# Mutational analysis of a minibinder designed against CheW

The target was the bacterial chemotaxis protein CheW: MAENIRQFVEFKLGDEDYGIDILQVKTIERMMPITRVPKAPPFVEGVINLRGEIVPVIDLKKRFDLPLSETTDSTRIVIVSIDDITVGMIVDSATEVIQLSQDDIEPAPPITGSIDANYLDGVGKIDGRLLILLNVAKLLKPQEINQLAQI

The starting design was a minibinder of 91 residues: HHRLRRLIAVAVALNARNLSEELRREIAEALREALRERGVEGVELRMFRSEEEALRYIRERGLEVVDEPFINVPAGGQNYLLHVFLVRPRR

Predicted starting complex, target first:
Amino acid sequence: MAENIRQFVEFKLGDEDYGIDILQVKTIERMMPITRVPKAPPFVEGVINLRGEIVPVIDLKKRFDLPLSETTDSTRIVIVSIDDITVGMIVDSATEVIQLSQDDIEPAPPITGSIDANYLDGVGKIDGRLLILLNVAKLLKPQEINQLAQI
Amino acid sequence: HHRLRRLIAVAVALNARNLSEELRREIAEALREALRERGVEGVELRMFRSEEEALRYIRERGLEVVDEPFINVPAGGQNYLLHVFLVRPRR
């Protein structure tokens, strides 16, 4: 009947591989100047001017309490849609698109890497390695979404 | 950005390498629309089957990469993430 294939954009935070459902991704951009916003939530790095649209940018390493590192030529901003707002997420690199069947997706164990399983859709298996599948909608509480929408 | 109007868009669909001619045409049309929204109009569009082929094309013609976005476009009932090299001749 229907093949339950999902596609994920793969990216890195540190040495770990992550995936976001391709349907949530609008674009992936090079790093650009980020303007800090006074009184923004701690996980908000600031805003960028994306061709006339002001887009809040989240530092995923700060959101997940991961070790910080310097920006490199590989650093990217993944532009995603969360409900009705556009948000940028800083990642260490964006590498490819991965296709997974439901059979390749398993529930996240209680401890998966350094992040809370509540942020996850699961863990994908590909080519002998694991892909941590983020649910972008779960990254932000409703009040945080409202705060970002007011920026 | 008027200077972006003279760009060549070199593109690779990361989640598909063997596209039908019809789907390729649909993807190209969707990419042109996405590029217009970015202020990039009237581009010459070249689609390649792999990033290696795209980079070879760029290298062989001495082109300069001005920007390198990945752009998600809808076509044929699904989504394609395109690695796009916006390029121009070197001066």

The site on the target comprised strand residues Gln7, Val9, Lys26 to Glu29, Arg76, Ala94, Thr95, Val97 and Gln99, helical residues Ile22 and Leu23, and loop residues Val25, Arg30 and Arg51. The binder's third strand paired with the target backbone at Lys26 and Ile28, while its fourth strand, its first helix and a loop supplied further contacts.

All structures and binding outcomes were computed, and none was measured. Each trial mutated the working design, meaning the best binder found up to that point, and was judged against it.

## Trial 1. Asn72Trp

The predicted verdict on Asn72Trp was much weaker binding. On the binder's third strand, Asn72 had hydrogen-bonded to the backbone of target Ile22 and Val25 and paired, main chain to main chain, with Lys26. The tryptophan variant could not be placed reliably on the target. Its rigid indole ring probably could not reproduce the amide's bonds in that space.

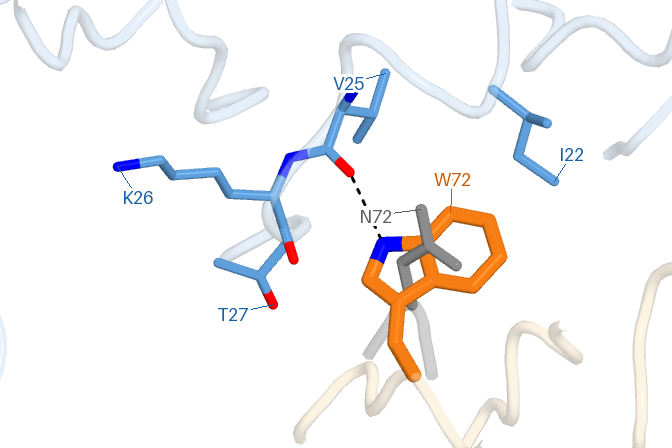
Binder mutation Asn72Trp beside target Ile22, Val25, Lys26 and Thr27, with the old side chain gray, the new one orange and target residues blue. Each close-up shows one of several predicted models, with close polar atoms joined by dashes; a bond that most other predictions lack is treated as absent in the text.

## Trial 2. Val66Gln

Val66Gln rendered the binder neither more nor less potent in the prediction. Val66, earlier in the third strand, had only grazed target Arg30, whereas glutamine formed a backbone hydrogen bond with it. A bond at this margin of the interface apparently added little, and valine was retained.

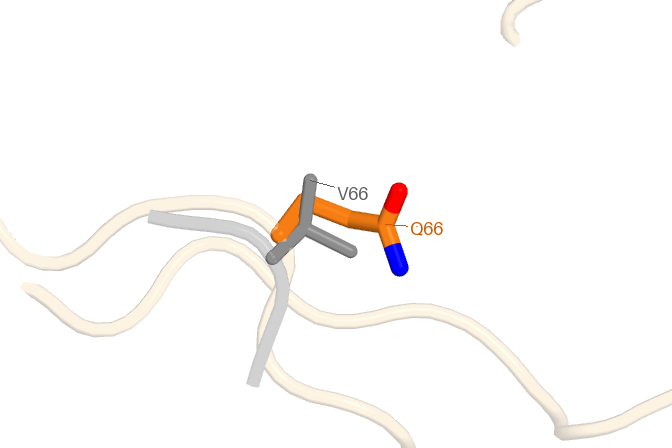
Binder mutation Val66Gln, with no target residue near enough to be drawn.

## Trial 3. Val65Gln

The binder with Val65Gln was a predicted hit comparable to the working design. Neither side chain at this third-strand position made lasting contact with the target, which probably explained the indifference to polarity. The starting sequence remained the working design.

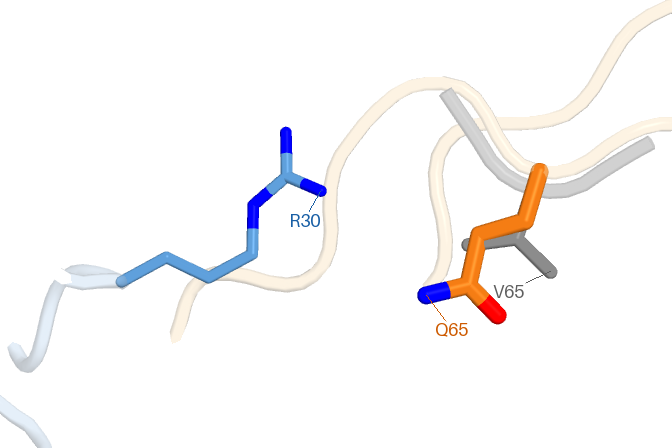
Binder mutation Val65Gln with target Arg30.

## Trial 4. Arg38Glu and Leu81Ile

Together, Arg38Glu and Leu81Ile matched the working design in predicted binding. Arg38, in the first helix, had formed a salt bridge with target Glu29 while lying against the like-charged Arg51. Glutamate bridged to Arg51 instead, as did binder Asp67. On the fourth strand, isoleucine kept the leucine's contact with target Val97 but exchanged Val9 for Ile22. Target Gln7 lost its hydrogen bond to binder Asn15 and gained a backbone bond with Asn79. These exchanges may have balanced out, and neither mutation was kept.

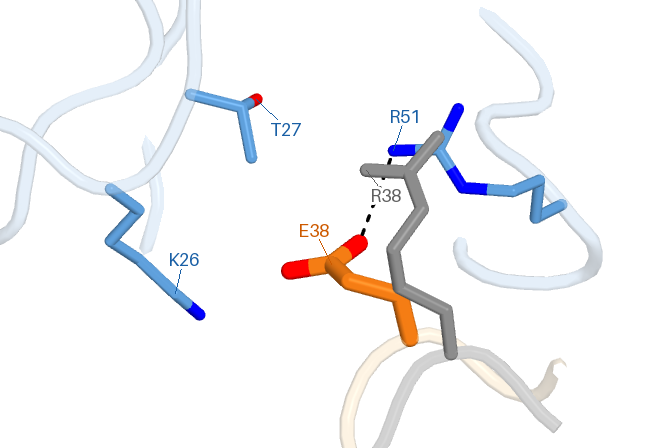
Binder mutation Arg38Glu with target Lys26, Thr27 and Arg51, the old binder laid onto the new pose.

## Trial 5. Pro69Ala and Phe70Met

Carrying Pro69Ala and Phe70Met, the binder was improved in predicted binding, and it became the working design. Both positions lay on the third strand. Alanine, like proline, only brushed target Ile28 and Glu29. Methionine preserved the backbone pairing and side-chain contact with Ile28 and also reached Thr95. Replacing proline may have regularized the strand, or the flexible methionine may have fitted the surface better, but the trial could not separate these effects.

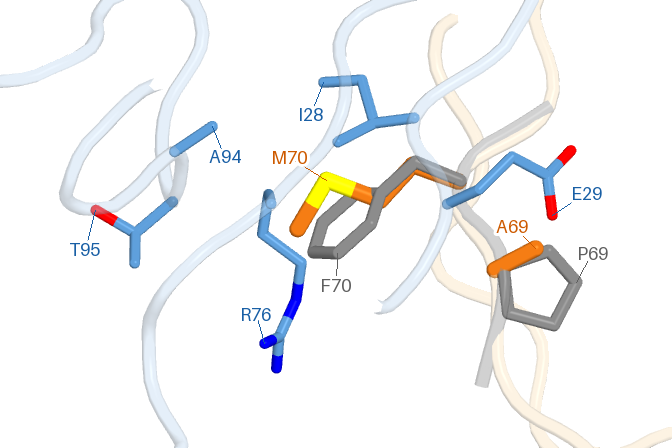
Binder mutations Pro69Ala and Phe70Met with target Ile28, Glu29, Arg76, Ala94 and Thr95.

## Trial 6. Met70Arg and Asn72Glu

Met70Arg with Asn72Glu left a far weaker binder by prediction, and no dependable complex emerged. Both positions had paired with the target strand. Arginine would have brought a charge against target Ile28, while glutamate lacked the side-chain donor that asparagine could offer the backbone of Ile22 and Val25. Either change might have been responsible.

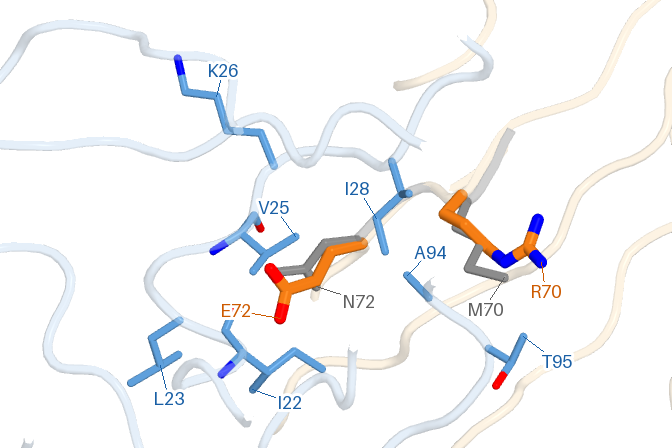
Binder mutations Met70Arg and Asn72Glu laid onto the earlier pose, with target Ile22, Leu23, Val25, Lys26, Ile28, Ala94 and Thr95.

## Trial 7. Ala69Trp and Asn72Asp

For Ala69Trp with Asn72Asp, the computed verdict was sharply worsened binding. The variant's position on the target was again uncertain. Aspartate resembles asparagine in shape but would be repelled by backbone carbonyls, the likely partners at target Ile22 and Val25. Tryptophan also added considerable bulk near target Ile28 and Glu29, so the loss could not be assigned to aspartate alone.

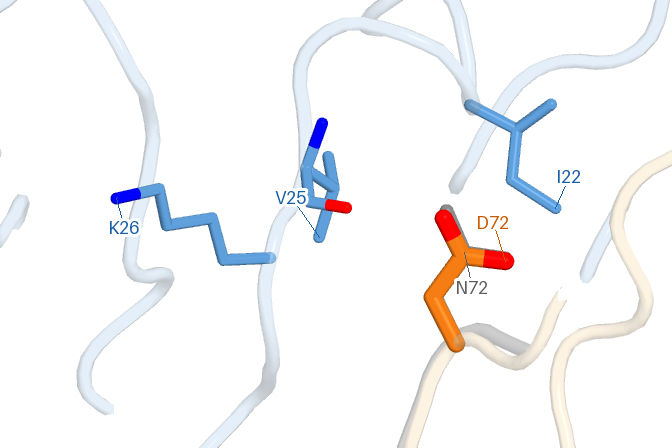
Binder mutation Asn72Asp with target Ile22, Val25 and Lys26.

## Trial 8. Asn15Leu and Met70Phe

Asn15Leu and Met70Phe rendered the binder much less potent in the prediction. Leucine in the binder's loop lay against target Val97 and Gln99 but could not make asparagine's hydrogen bond to Gln7, and binder Leu81 lost contact with target Val9. Phenylalanine made the same contacts as methionine, Thr95 included, so reaching that residue was not unique to methionine. The contacts pointed toward the loop, although neither mutation was isolated.

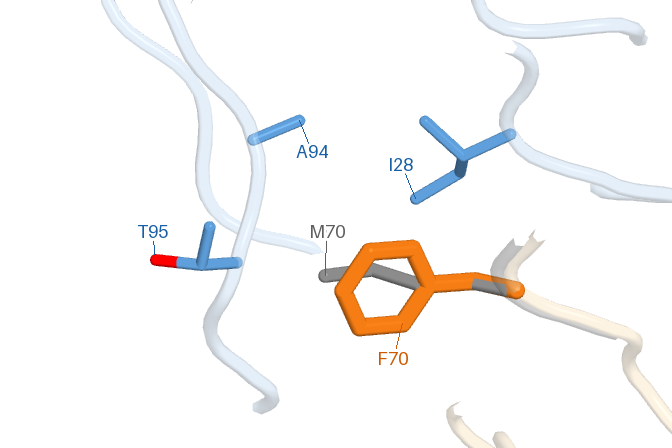
Binder mutation Met70Phe with target Ile28, Ala94 and Thr95.

## Trial 9. Asn72Arg

With Asn72Arg, the binder was a predicted hit on a par with the working design. Arginine maintained the hydrogen bonds to the backbone of target Ile22 and Val25 and the pairing with Lys26, and it rested against Ile22 and Leu23. Binder Asn15 lost its bond to target Gln7. Position 72 could therefore accommodate a long side chain, perhaps because this one was flexible and rich in donors. Asparagine was nevertheless retained.

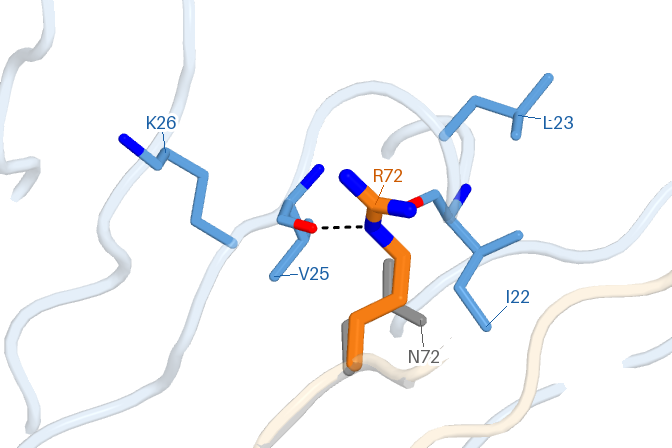
Binder mutation Asn72Arg with target Ile22, Leu23, Val25 and Lys26.

## Trial 10. Arg38Trp and Leu81Tyr

Arg38Trp with Leu81Tyr fell far short of the working design in predicted binding. Tryptophan still touched target Arg51 but gave up the salt bridge to Glu29. Tyrosine extended beyond target Val9 and Val97 to Ile22, Val25 and Ile28, and binder Asp67 and Glu68 gained salt bridges to target Arg51 and Arg30, respectively. However, binder Asn15 parted from target Gln7, and binder Ile71 from Thr27. The larger rings may have disturbed the fit despite their added contacts.

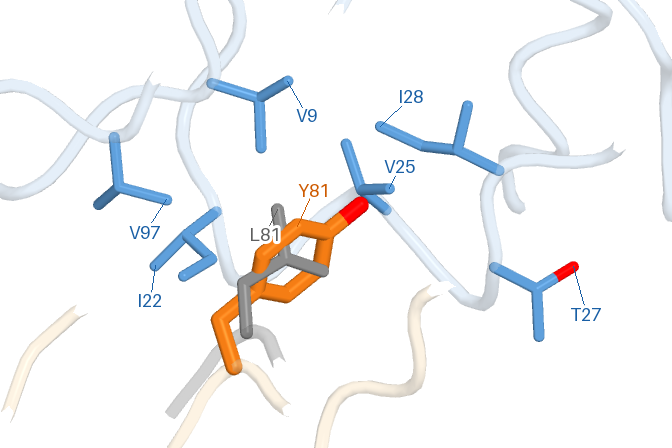
Binder mutation Leu81Tyr with target Val9, Ile22, Val25, Thr27, Ile28 and Val97.

## Trial 11. Asn15Gln and Glu68Arg

Carrying Asn15Gln and Glu68Arg, the binder was impaired in modelled binding. The longer glutamine kept contact with target Val97 but missed the hydrogen bond to Gln7. Glu68, on the third strand, had lightly touched target Arg30 and Arg76, and its replacement set a positive charge against Arg30. Binder Asp67 gained a bridge to target Arg51 but approached the like-charged Glu29. Repulsion and the lost bond could both have contributed.

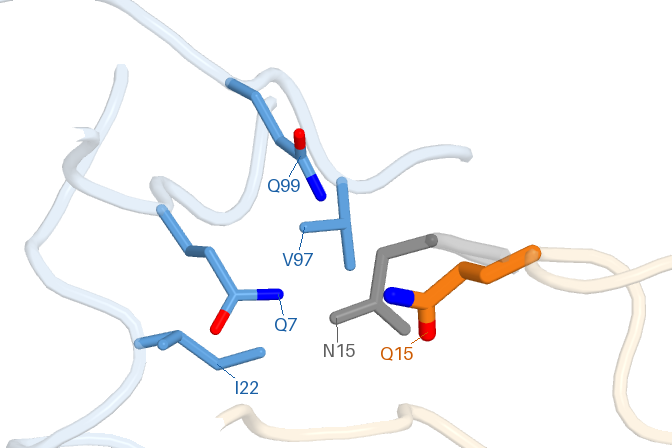
Binder mutation Asn15Gln with target Gln7, Ile22, Val97 and Gln99.

## Trial 12. Asn72Gln

Asn72Gln left a much weaker binder in the computed comparison. Glutamine retained the bonds to the backbone of target Ile22, Val25 and Lys26, so its own contacts did not explain the loss. Elsewhere, binder Ile71 lost target Thr27 and binder Leu81 lost Val9. Placing the amide one carbon farther out may have shifted the binder in a way that arginine's different geometry had avoided.

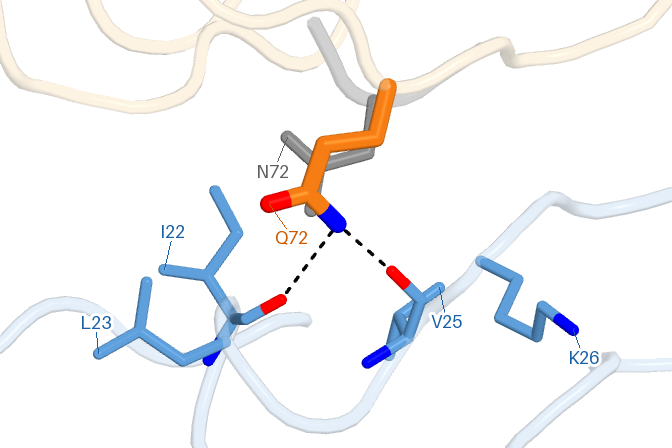
Binder mutation Asn72Gln with target Ile22, Leu23, Val25 and Lys26.

## Trial 13. Asn79Pro

The predicted verdict on Asn79Pro was improved binding, and the mutation entered the working design. Asn79, on the fourth strand, had touched target Ile22 and made a backbone hydrogen bond with Gln7. Proline gave up that bond and lay against both Ile22 and Leu23. Its nonpolar ring probably suited these exposed helical side chains better than an amide did, and it may also have stiffened the binder's backbone.

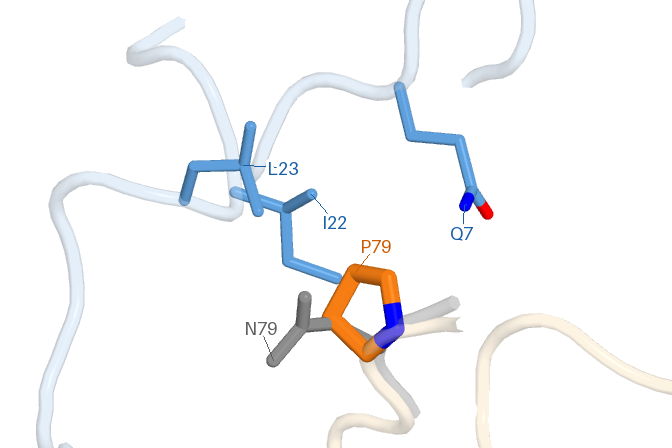
Binder mutation Asn79Pro with target Gln7, Ile22 and Leu23.

## Trial 14. Asn15Ser and Ala69Val

Asn15Ser and Ala69Val rendered the binder far less potent by prediction, with no trustworthy bound arrangement. Asn15 had hydrogen-bonded to target Gln7, touched Val97 and made a backbone bond with Gln99. Serine may have been too short to fill this role, or the branched valine may have crowded the strand near target Ile28 and Glu29.

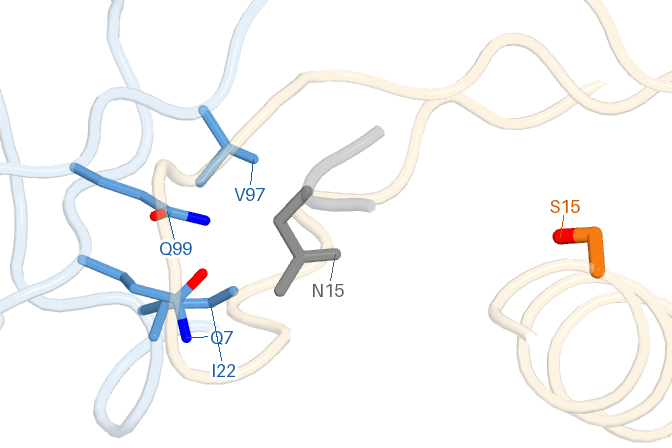
Binder mutation Asn15Ser laid onto the earlier pose, with target Gln7, Ile22, Val97 and Gln99.

## Trial 15. Leu14Ala

The binder with Leu14Ala was a weaker predicted hit than the working design. This loop leucine had made only glancing contact with target Thr95 and Val97, and alanine made none that persisted. Leucine may have contributed through that small nonpolar contact or by supporting the loop that presented Asn15.

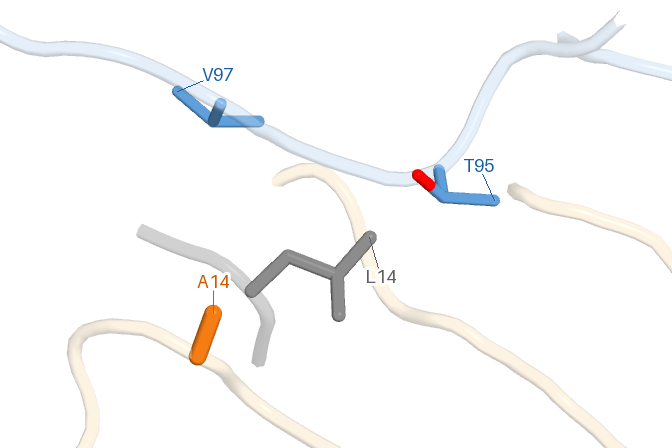
Binder mutation Leu14Ala with target Thr95 and Val97.

## Trial 16. Leu14Phe and Arg38Asp

Leu14Phe with Arg38Asp greatly underperformed the working design in predicted binding. Phenylalanine skimmed target Thr95 but no longer Val97, and aspartate traded the salt bridge with target Glu29 for one with Arg51. Binder Glu68 switched its bridge from target Arg76 to Arg30, while Leu81 lost target Val9. An acid at position 38 had been tolerated in trial 4, so charge reversal alone seemed an insufficient explanation.

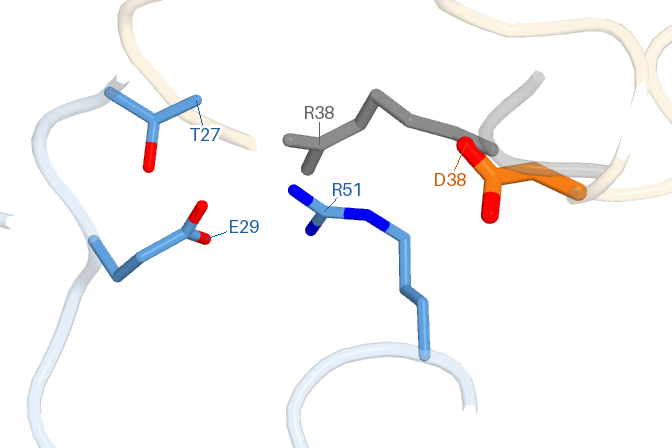
Binder mutation Arg38Asp with target Thr27, Glu29 and Arg51.

## Trial 17. Arg38Met and Glu68Leu

Carrying Arg38Met and Glu68Leu, the binder was severely impaired in predicted binding and could not be positioned with confidence. The nonpolar replacements removed the charges that had paired with target Glu29 and Arg76, respectively. This charged flank of the site probably required polar partners, although the cost of each mutation remained unresolved.

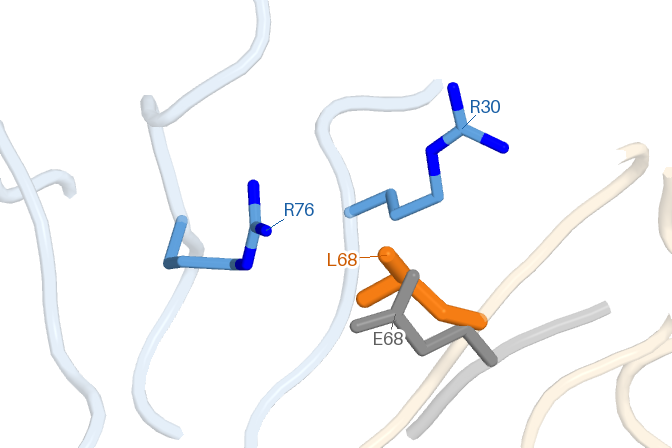
Binder mutation Glu68Leu with target Arg30 and Arg76.

## The final design and the preferences of the site

The best design combined Pro69Ala, Phe70Met and Asn79Pro: HHRLRRLIAVAVALNARNLSEELRREIAEALREALRERGVEGVELRMFRSEEEALRYIRERGLEVVDEAMINVPAGGQPYLLHVFLVRPRR

It had a confidently modelled interface and was predicted to bind far better than the starting design.

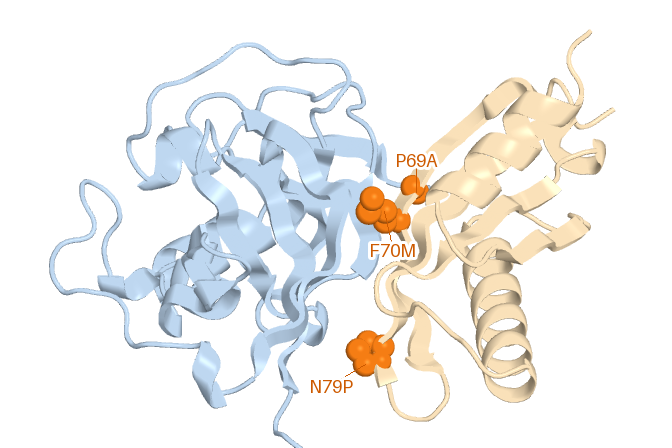
The final complex, with the target pale blue, the binder pale orange and side chains that differ from the start as orange spheres.

The predictions favored a binder strand paired with target Lys26 and Ile28, with alanine and methionine together at binder positions 69 and 70 and Ile71 against target Thr27. Position 72 accepted asparagine or arginine as a donor to the backbone of target Ile22 and Val25, but neither glutamine nor tryptophan.

Around this strand, they favored nonpolar side chains of modest size: binder Pro79 against target Ile22 and Leu23, Leu81 against Val9 and Val97, and leucine over alanine at position 14. Binder Asn15 appeared worth preserving beside target Gln7, Val97 and Gln99, as did the salt bridges from Arg38 to target Glu29 and from Glu68 to target Arg76. Glutamine at position 65 or 66 offered no advantage.

On the less direct evidence of paired mutations, the predictions also argued against acids at binder position 72, arginine at 68 or 70, larger residues at 69, added aromatic bulk at 14, 38 or 81, and nonpolar side chains facing the target's charged flank.